# Substitutions in an antibody Fv against a halobacterial HTH HARE-type domain

The target came from an HTH HARE-type domain-containing protein of Halobacteria: MIATRPPGFEQLLDVLEEAEEPLTAREILERLQARDVDAFETPYRVATVLGQIEERGGPVDVVEGSPYRYRSVE

The starting binder was an antibody Fv: VH: EVTLKESGPALVKPTQTLTLTCTFSGFSLSSAMERVGWIRQPPGKALEWLANIYSKDSKFYNPSLKNRLTISKDTSKNQVVLTMTNMDPVDTATYYCARGFQFRLDVWGQGTMVTVSS VL: DIQMTQSPSSLSASVGDRVTITCLASEDIDDFLAWYQQKPGKAPKLLIYAADELESGVPSRFSGSGSGTDYTLTISSLQPEDFATYYCQQEENAPLTFGGGTKVEIK

Predicted starting complex, target first:
């Protein structure tokens, strides 16, 4: 079975998996842009997707705060 | 419809502890993107952030007031409670609770005026 | 802590004027900035978030711009109901600091 995912989803997870520390949505967007990934226009879009992944039990942990930070969960 | 309402005493004597309750509806404080914050405003002065509580029970306080503030929640009652110790006349202000969604305070309560006087 | 310096502290303008309010952060806040309107005796109301995103139901004459440390709220054509005090707030790091406010008076 092949799951269909939004554009940029796998690159988003790759950024989190490569990071040594939890990242803010802005930091994630900057790393995506450095990889020529333009699936996300704003940090709010990044944050929204990551929040939804975490709520559905996916491999993302949301670190509460201001700003929020995000990390991979394995 | 998201709403929040502050309740608590209108008058507190110096050195007493203030307890304020925020009762909310229209959301359950269960999303990673949600929080409840407390903000105060002395008469004629600017807004000052006091504390946040998040869905996973993370708590953040204004460091200038950190030793005086305690925030807690009871999501089964849709309530957030702020306690502030050792009240002083300079703490006279309107106290607001507000829902935070990601990086903004999108819905505010009407506020409650607290006067600290002998 | 991130200090927010808001200017001017007050202004007077005529209906129809273009009004700009500036907010300076003491360090880069990465567009995590919101603008609030507060009318006398009322709670603040969210106008703009993420520096330039208009909150639902807010009239299109309000706009936000800026980046880094420098942010601006613009009212393109001032209306009588825009008499209020305006606050910026940074949302990057706690303590979540507000600017000192700008009181807008209508002539």
């Amino acid at each position: 079975m092949i799951a269909t995912r939004p554009p940029g989803f796998e690159q988003l997870l790759d950024v989190l998996e490569e990071a040594e520390e939890p990242l803010t949505a802005r930091e994630i967007l900057e790393r995506l842009q450095a990889r020529d990934v333009d699936a996300f226009e704003t940090p709010y879009r990044v944050a929204t997707v990551l929040g939804q992944i975490e709520e559905r039990g996916g491999p993302v942990d949301v670190v509460e705060g201001s700003p929020y930070r995000y990390r991979s969960v394995e | 419809e998201v709403t929040l309402k502050e309740s608590g005493p209108a008058l507190v004597k110096p050195t007493q502890t203030l307890t304020l309750t925020c009762t909310f509806s229209g959301f359950s404080l269960s999303s990673a993107m949600e929080r409840v914050g407390w903000i105060r405003q002395p008469p004629g002065k600017a807004l000052e952030w006091l504390a946040n509580i998040y869905s996973k029970d993370s708590k953040f306080y204004n460091p200038s007031l950190k030793n005086r503030l305690t925030i807690s929640k009871d999501t089964s009652k849709n309530q957030v409670v702020l306690t502030m110790t050792n009240m002083d006349p300079v703490d006279t202000a309107t106290y607001y609770c507000a829902r935070g969604f990601q990086f903004r305070l999108d819905v505010w309560g009407q506020g409650t005026m607290v006067t600290v006087s002998s | 802590d991130i200090q927010m310096t808001q200017s001017p502290s007050s202004l007077s303008a005529s209906v129809g004027d273009r009004v700009t309010i500036t907010c300076l952060a003491s360090e880069d806040i990465d567009d995590f900035l919101a603008w609030y309107q507060q009318k006398p005796g009322k709670a603040p109301k969210l106008l703009i978030y993420a520096a330039d995103e208009l909150e639902s139901g807010v009239p299109s004459r309000f706009s936000g711009s800026g980046s880094g440390t420098d942010y601006t709220l613009t009212i393109s054509s001032l209306q009588p109901e825009d008499f209020a005090t305006y606050y910026c707030q940074q949302e990057e790091n706690a303590p979540l600091t507000f600017g000192g406010g700008t009181k807008v008076e209508i002539k």

The site combined a helical surface, including Arg26, Tyr44, Glu54 and Glu55, with a strand and loop running from Asp61 to Tyr68. Initially, VH CDR-H2 lay against Glu64 and Gly65, VH Phe103 packed among Tyr44, Ala47 and Tyr68, and VL reached Arg26, Pro43, Tyr44 and Ser66.

Binder residues are marked VH or VL and numbered sequentially along each chain; unmarked residues belong to the target. All structures and binding effects were model predictions, so experiments might show something different. Each design was compared with the reference, the best design up to that point.

## VH Phe101Tyr, VL Glu92Gln

With tyrosine in place of VH Phe101 and glutamine in place of VL Glu92, the design ranked higher and became the reference. The phenylalanine had made no steady contact, whereas the tyrosine hydrogen-bonded to Glu55, plausibly because its hydroxyl offered the carboxylate a donor. VL Gln92 remained peripheral, and the VL Asp28 backbone gained a hydrogen bond to Arg26. Neither substitution was tested alone.

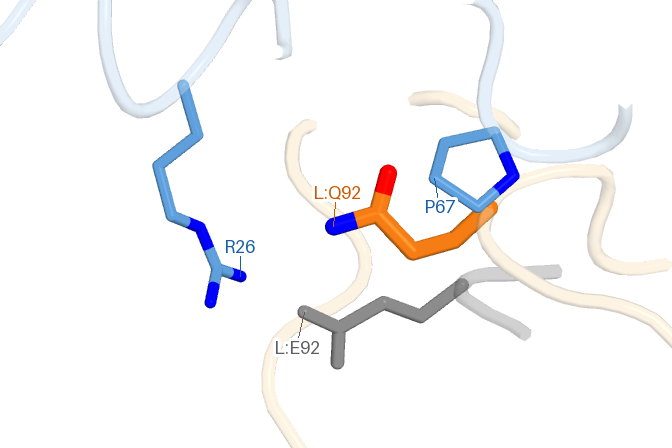
Glutamine (orange) in place of VL Glu92 (gray), with target Arg26 and Pro67 (blue). Dashes in these pictures mark polar contacts in a single prediction; some don't hold up in repeat predictions, and the text doesn't count them.

## VH Gln102Glu

Glutamate in place of VH Gln102 left the ranking about level and was not kept. This CDR-H3 glutamine had only brushed Ala47, Thr48, Gly51 and Tyr68, and glutamate brushed Tyr68 alone, so there was apparently little to lose.

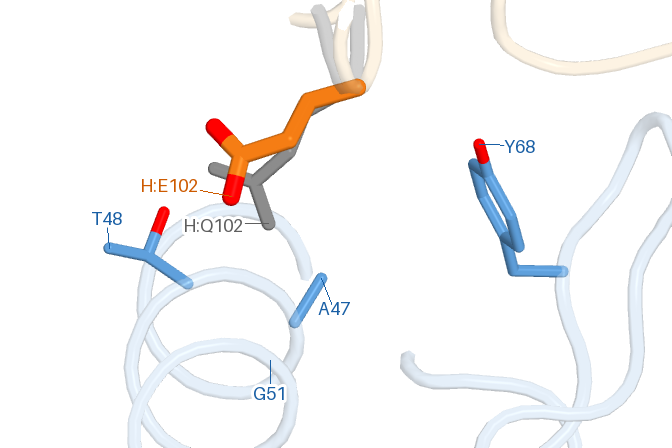
Glutamate in place of VH Gln102, with Ala47, Thr48, Gly51 and Tyr68.

## VH Ser31Thr, Tyr101Phe, Phe103Arg

A design with threonine in place of VH Ser31, phenylalanine in place of VH Tyr101 and arginine in place of VH Phe103 ranked lower. Two hydrogen bonds to Glu55 disappeared. The arginine still lay against Tyr68 but left Tyr44 and Ala47, a patch probably better suited to an aromatic ring. A new hydrogen bond from VH Arg104 to Tyr44 evidently did not compensate.

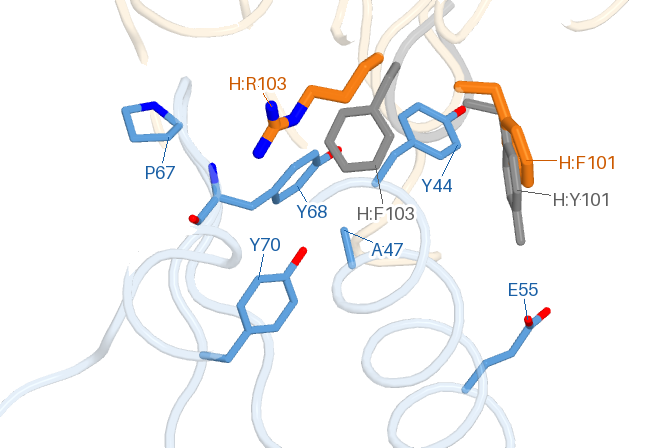
The substitutions to VH Arg103 and VH Phe101, with Tyr44, Ala47, Glu55 and Tyr68.

## VL Asp30Ser, Asp31Tyr, Leu96Phe

Serine in place of VL Asp30, tyrosine in place of VL Asp31 and phenylalanine in place of VL Leu96 together ranked lower. The serine reduced a salt bridge with Arg26 to a hydrogen bond, while the tyrosine gained packing against Thr42 and the phenylalanine merely grazed Ser66. Lost charge pairing may have mattered, although VH Tyr54 also lost contacts with Gly65 and Ser66.

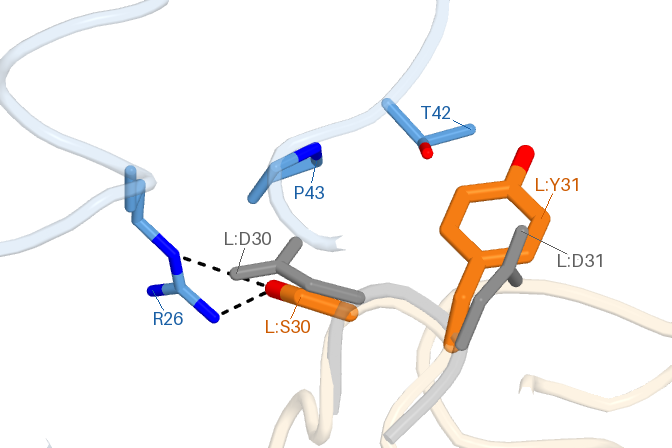
The substitutions to VL Ser30 and VL Tyr31, with Arg26, Thr42 and Pro43.

## VH Glu34Arg

Arginine in place of VH Glu34 ranked higher and was carried forward. Neither residue at this CDR-H1 position contacted the target steadily, but VH Met33 gained packing against Tyr68, and VH Tyr101 against Glu55. The benefit was presumably indirect: reversing a negative charge may have suited the acidic site or settled neighboring side chains.

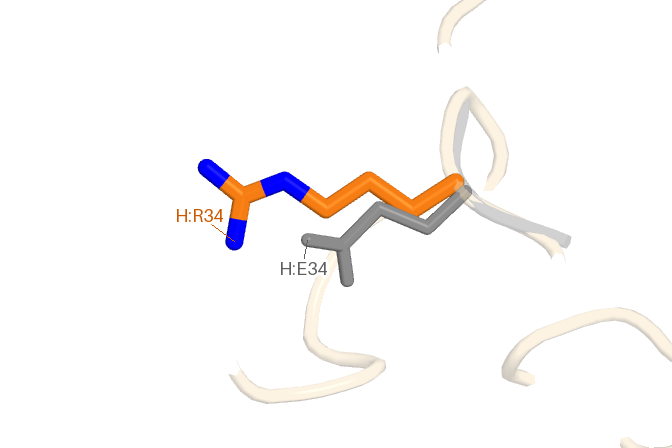
Arginine in place of VH Glu34, with no target residue close enough to draw.

## VH Tyr54Leu

The design ranked lower with leucine in place of VH Tyr54. This CDR-H2 tyrosine had rested against Glu64, Gly65 and Tyr68 and hydrogen-bonded to Ser66. Leucine kept only the Glu64 and Tyr68 contacts, and nearby VH packing diminished. Despite gains elsewhere, including a salt bridge from VH Arg34 to Glu55, the target loop seemed to prefer a broad ring with a polar tip.

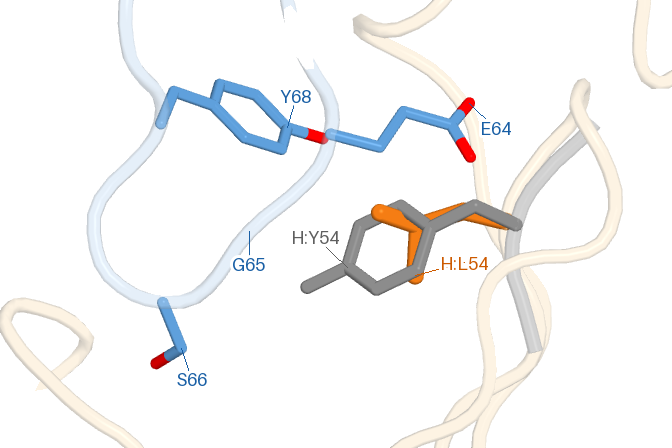
Leucine in place of VH Tyr54, with Glu64, Gly65, Ser66 and Tyr68.

## VH Gln102Glu alongside VH Arg34

Tried on the newer reference, glutamate in place of VH Gln102 again ranked about the same and was set aside. It now packed against Thr48, but CDR-H1 lost contacts with Glu55 and Tyr68, possibly cancelling the gain.

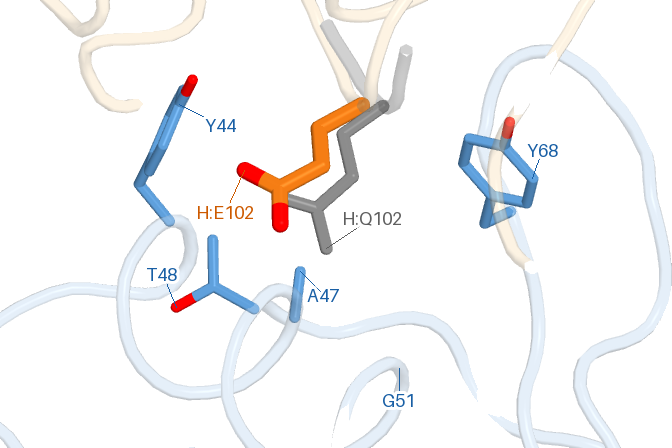
Glutamate in place of VH Gln102, with Tyr44, Thr48 and Tyr68.

## VH Ser58Asn, VL Asn93Gly

Combining asparagine in place of VH Ser58 with glycine in place of VL Asn93 gave a lower-ranking design. VH Asn58 still packed against Glu64 but exchanged the serine's hydrogen bonds for one to that residue's backbone. VH Lys56 lost its bond to Val62, and VH Phe60 its packing against Glu64. VL position 93 stayed marginal, which hinted at a disturbed CDR-H2 without isolating the cause.

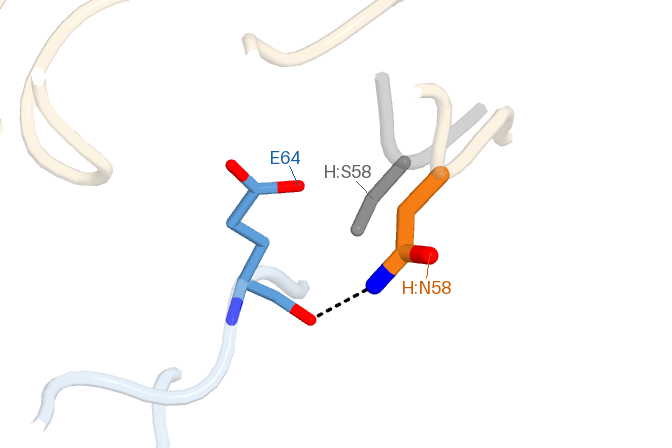
Asparagine in place of VH Ser58, with Glu64.

## VL Asp28Glu, Gln92Met

The ranking hardly moved with glutamate in place of VL Asp28 and methionine in place of VL Gln92, and the reference stood. VL position 28 bonded to Arg26 through its backbone, which either acid could supply. Methionine, like glutamine, only skimmed Arg26, Ser66 and Pro67.

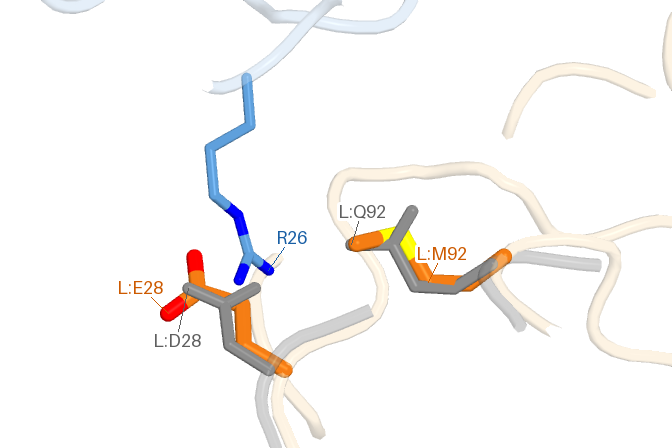
The substitutions to VL Met92 and VL Glu28, with Arg26.

## VL Glu55Gln, Asn93Gly, Pro95Leu

With glutamine in place of VL Glu55, glycine in place of VL Asn93 and leucine in place of VL Pro95, the design ranked higher, and all three entered the reference. Leucine packed against Ser66, where proline had made no lasting contact; VL position 55 made none before or after. VH Tyr54 and VL Glu91 gained hydrogen bonds to Tyr68, while CDR-H1 lost some contacts. Adding glycine and removing proline may have let CDR-L3 adapt to the target loop.

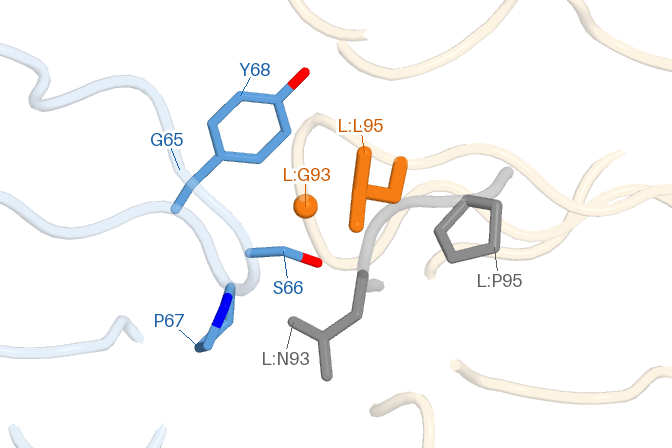
The substitutions to VL Gly93 and VL Leu95, with Gly65 through Tyr68 and the old binder overlaid on the new pose.

## VH Phe60Tyr, Tyr101Asn

Tyrosine in place of VH Phe60, paired with asparagine in place of VH Tyr101, ranked lower. The new tyrosine bonded to the Glu64 backbone but gave up packing against Gly65. Asparagine lost the hydrogen bond to Glu55, probably because it was too short to reach.

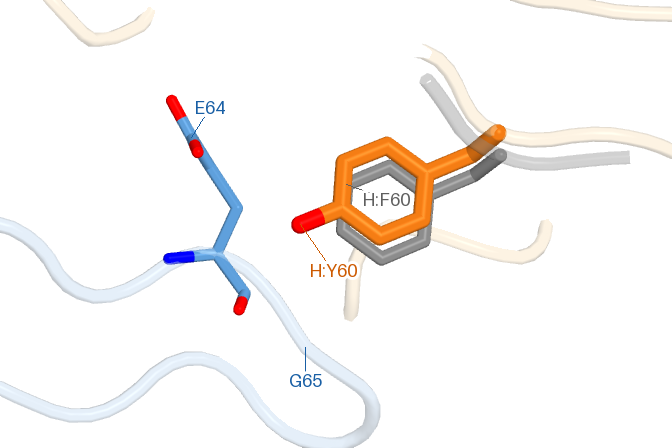
Tyrosine in place of VH Phe60, with Glu64 and Gly65.

## VH Tyr54Ser, Tyr101Arg

The design carrying serine in place of VH Tyr54 and arginine in place of VH Tyr101 ranked far lower. Serine hydrogen-bonded to Glu64 but lost the ring's packing and its bond to Tyr68. Arginine found no steady partner, although its charge complemented Glu55. Polar groups alone apparently could not replace the two tyrosines.

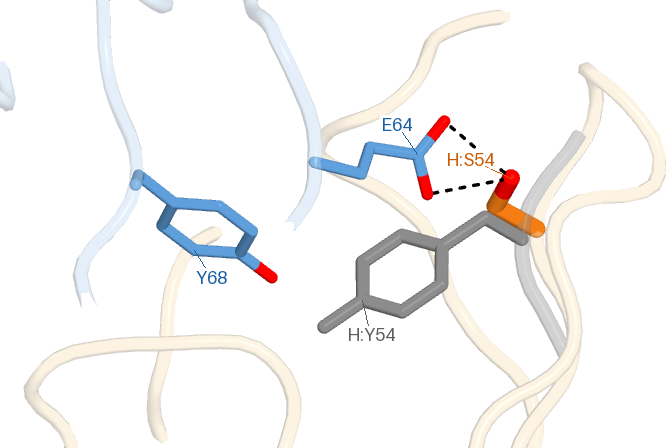
Serine in place of VH Tyr54, with Glu64 and Tyr68.

## VH Ser31Tyr, VL Ala50Leu, VL Glu53Trp

Tyrosine in place of VH Ser31, leucine in place of VL Ala50 and tryptophan in place of VL Glu53 ranked far lower. The serine had packed against Glu55 and the alanine against Tyr44, while the glutamate grazed Arg45. Three larger side chains may have crowded the interface, but the complex could not be modelled reliably enough to tell.

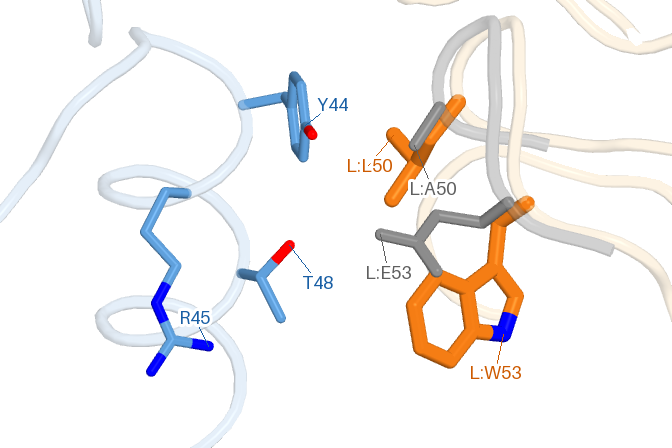
The substitutions to VL Leu50 and VL Trp53, with Tyr44, Arg45 and Thr48.

## VL Gln92Lys

Lysine in place of VL Gln92 ranked roughly level with the reference and was not adopted. Both residues packed against Pro67 and made a backbone-to-backbone hydrogen bond with Tyr68, contacts that seemingly did not depend on the side chain's tip.

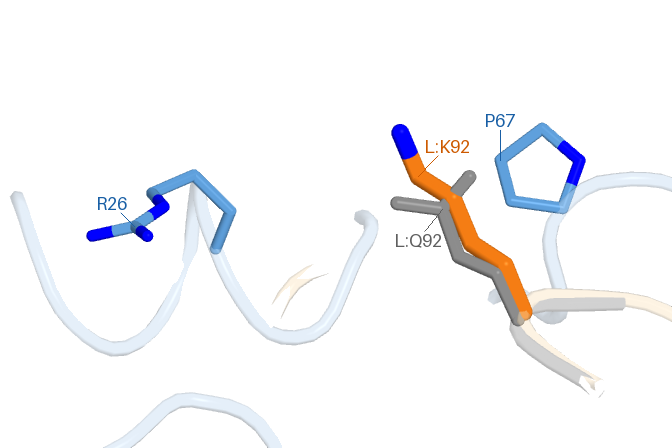
Lysine in place of VL Gln92, with Arg26 and Pro67.

## VH Ala32Arg, VL Asp30Phe

With arginine in place of VH Ala32 and phenylalanine in place of VL Asp30, the design ranked far lower. Arginine added salt bridges to Asp61 and Glu64, but VH Lys56 lost its links to Glu54 and Val62. Phenylalanine packed against Arg26 without the aspartate's salt bridge. That loss, or the cost of accommodating arginine, may have outweighed the new contacts.

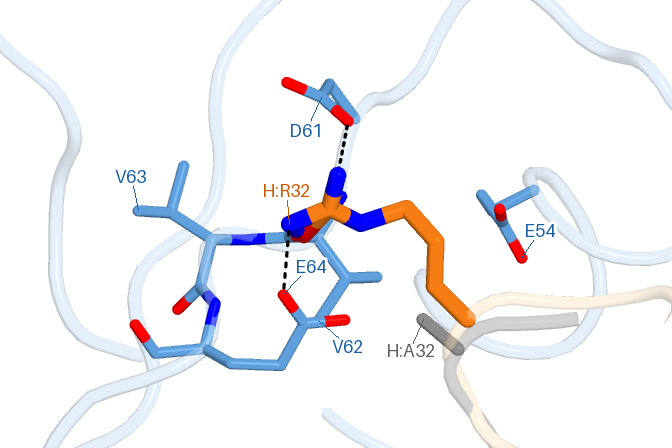
Arginine in place of VH Ala32, with Glu54, Asp61, Val62 and Glu64.

## VH Arg35Tyr, VH Lys56Gln, VL Glu53Gln

Tyrosine in place of VH Arg35, with glutamine in place of both VH Lys56 and VL Glu53, made little difference to the ranking, so the reference remained. VH position 35 and VL position 53 were marginal throughout. VH Gln56, however, gave up salt bridges to Glu54 and Asp61, and the contacts did not explain why this was tolerated.

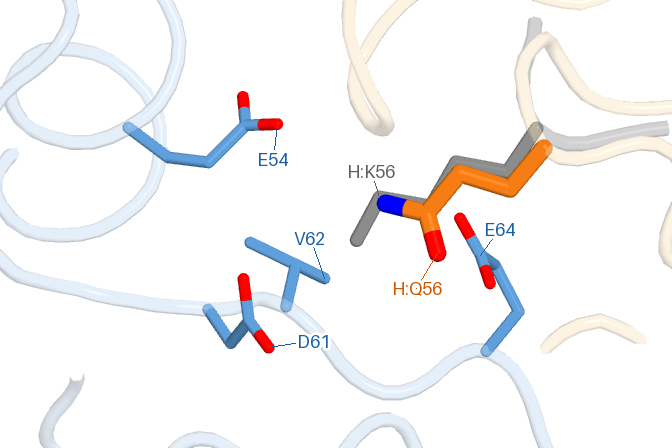
Glutamine in place of VH Lys56, with Glu54, Asp61, Val62 and Glu64.

## VH Ser58Lys, Phe60Met

A design with lysine in place of VH Ser58 and methionine in place of VH Phe60 ranked about the same and was not retained. Lysine traded a hydrogen bond to Glu64 for packing, and methionine lost most of the ring's contact. New packing of VL Ala94 against Glu64 and Tyr68 may have compensated.

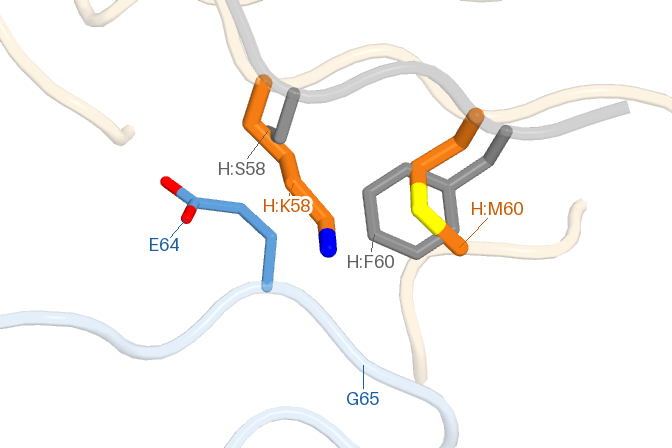
The substitutions to VH Met60 and VH Lys58, with Glu64 and Gly65.

## VH Ser31Arg, VL Glu91Met

Together, arginine in place of VH Ser31 and methionine in place of VL Glu91 ranked far lower. Arginine lost the serine's packing against Glu55 and scarcely reached Glu54. Methionine, lacking a carboxylate, lost the hydrogen bond to Tyr68 and most of the packing there. Either change could have been responsible.

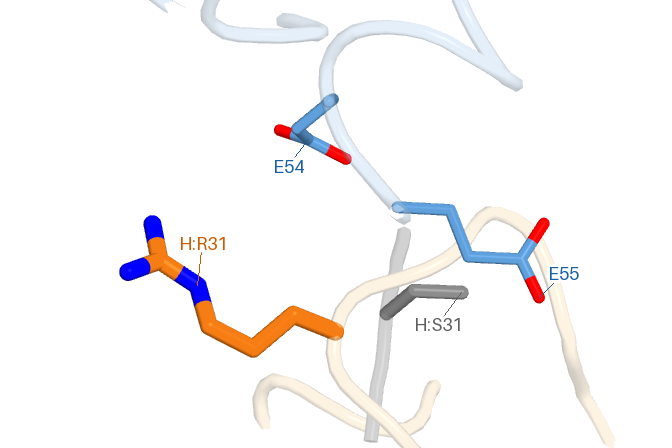
Arginine in place of VH Ser31, with Glu54 and Glu55.

## The final design and the target's preferences

The best design was the last reference: VH: EVTLKESGPALVKPTQTLTLTCTFSGFSLSSAMRRVGWIRQPPGKALEWLANIYSKDSKFYNPSLKNRLTISKDTSKNQVVLTMTNMDPVDTATYYCARGYQFRLDVWGQGTMVTVSS VL: DIQMTQSPSSLSASVGDRVTITCLASEDIDDFLAWYQQKPGKAPKLLIYAADELQSGVPSRFSGSGSGTDYTLTISSLQPEDFATYYCQQEQGALLTFGGGTKVEIK

It carried six substitutions, giving VH Arg34, VH Tyr101, VL Gln55, VL Gln92, VL Gly93 and VL Leu95. It ranked far higher than the start, and its interface was predicted with confidence.

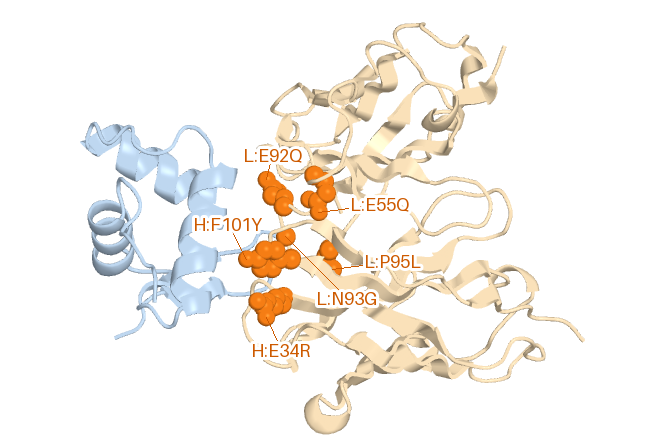
The final complex, with the target pale blue, the binder pale orange and the substituted side chains as orange spheres.

The predictions favored aromatic residues at the center: VH Tyr54 against Glu64 and Tyr68, VH Phe103 against Tyr44, Ala47 and Tyr68, and VH Tyr101 bonding to Glu55. They also favored complementary charges, with VH Arg34 ultimately pairing with Glu55, and VL Asp28 and VL Asp30 with Arg26. Along the target loop, the preferred CDR-L3 combined a hydrogen-bond acceptor, VL Glu91, with flexible VL Gly93 and nonpolar VL Leu95.

VH position 102 and VL position 92 tolerated some variation. The predictions argued against removing the central rings or the acids at VL positions 30 and 91, and against enlarging VH Ser31, VH Ala32 or VL Ala50, although among these only VH Tyr54 was replaced alone. Even at this acidic site, added positive charge was favored only where the position suited it.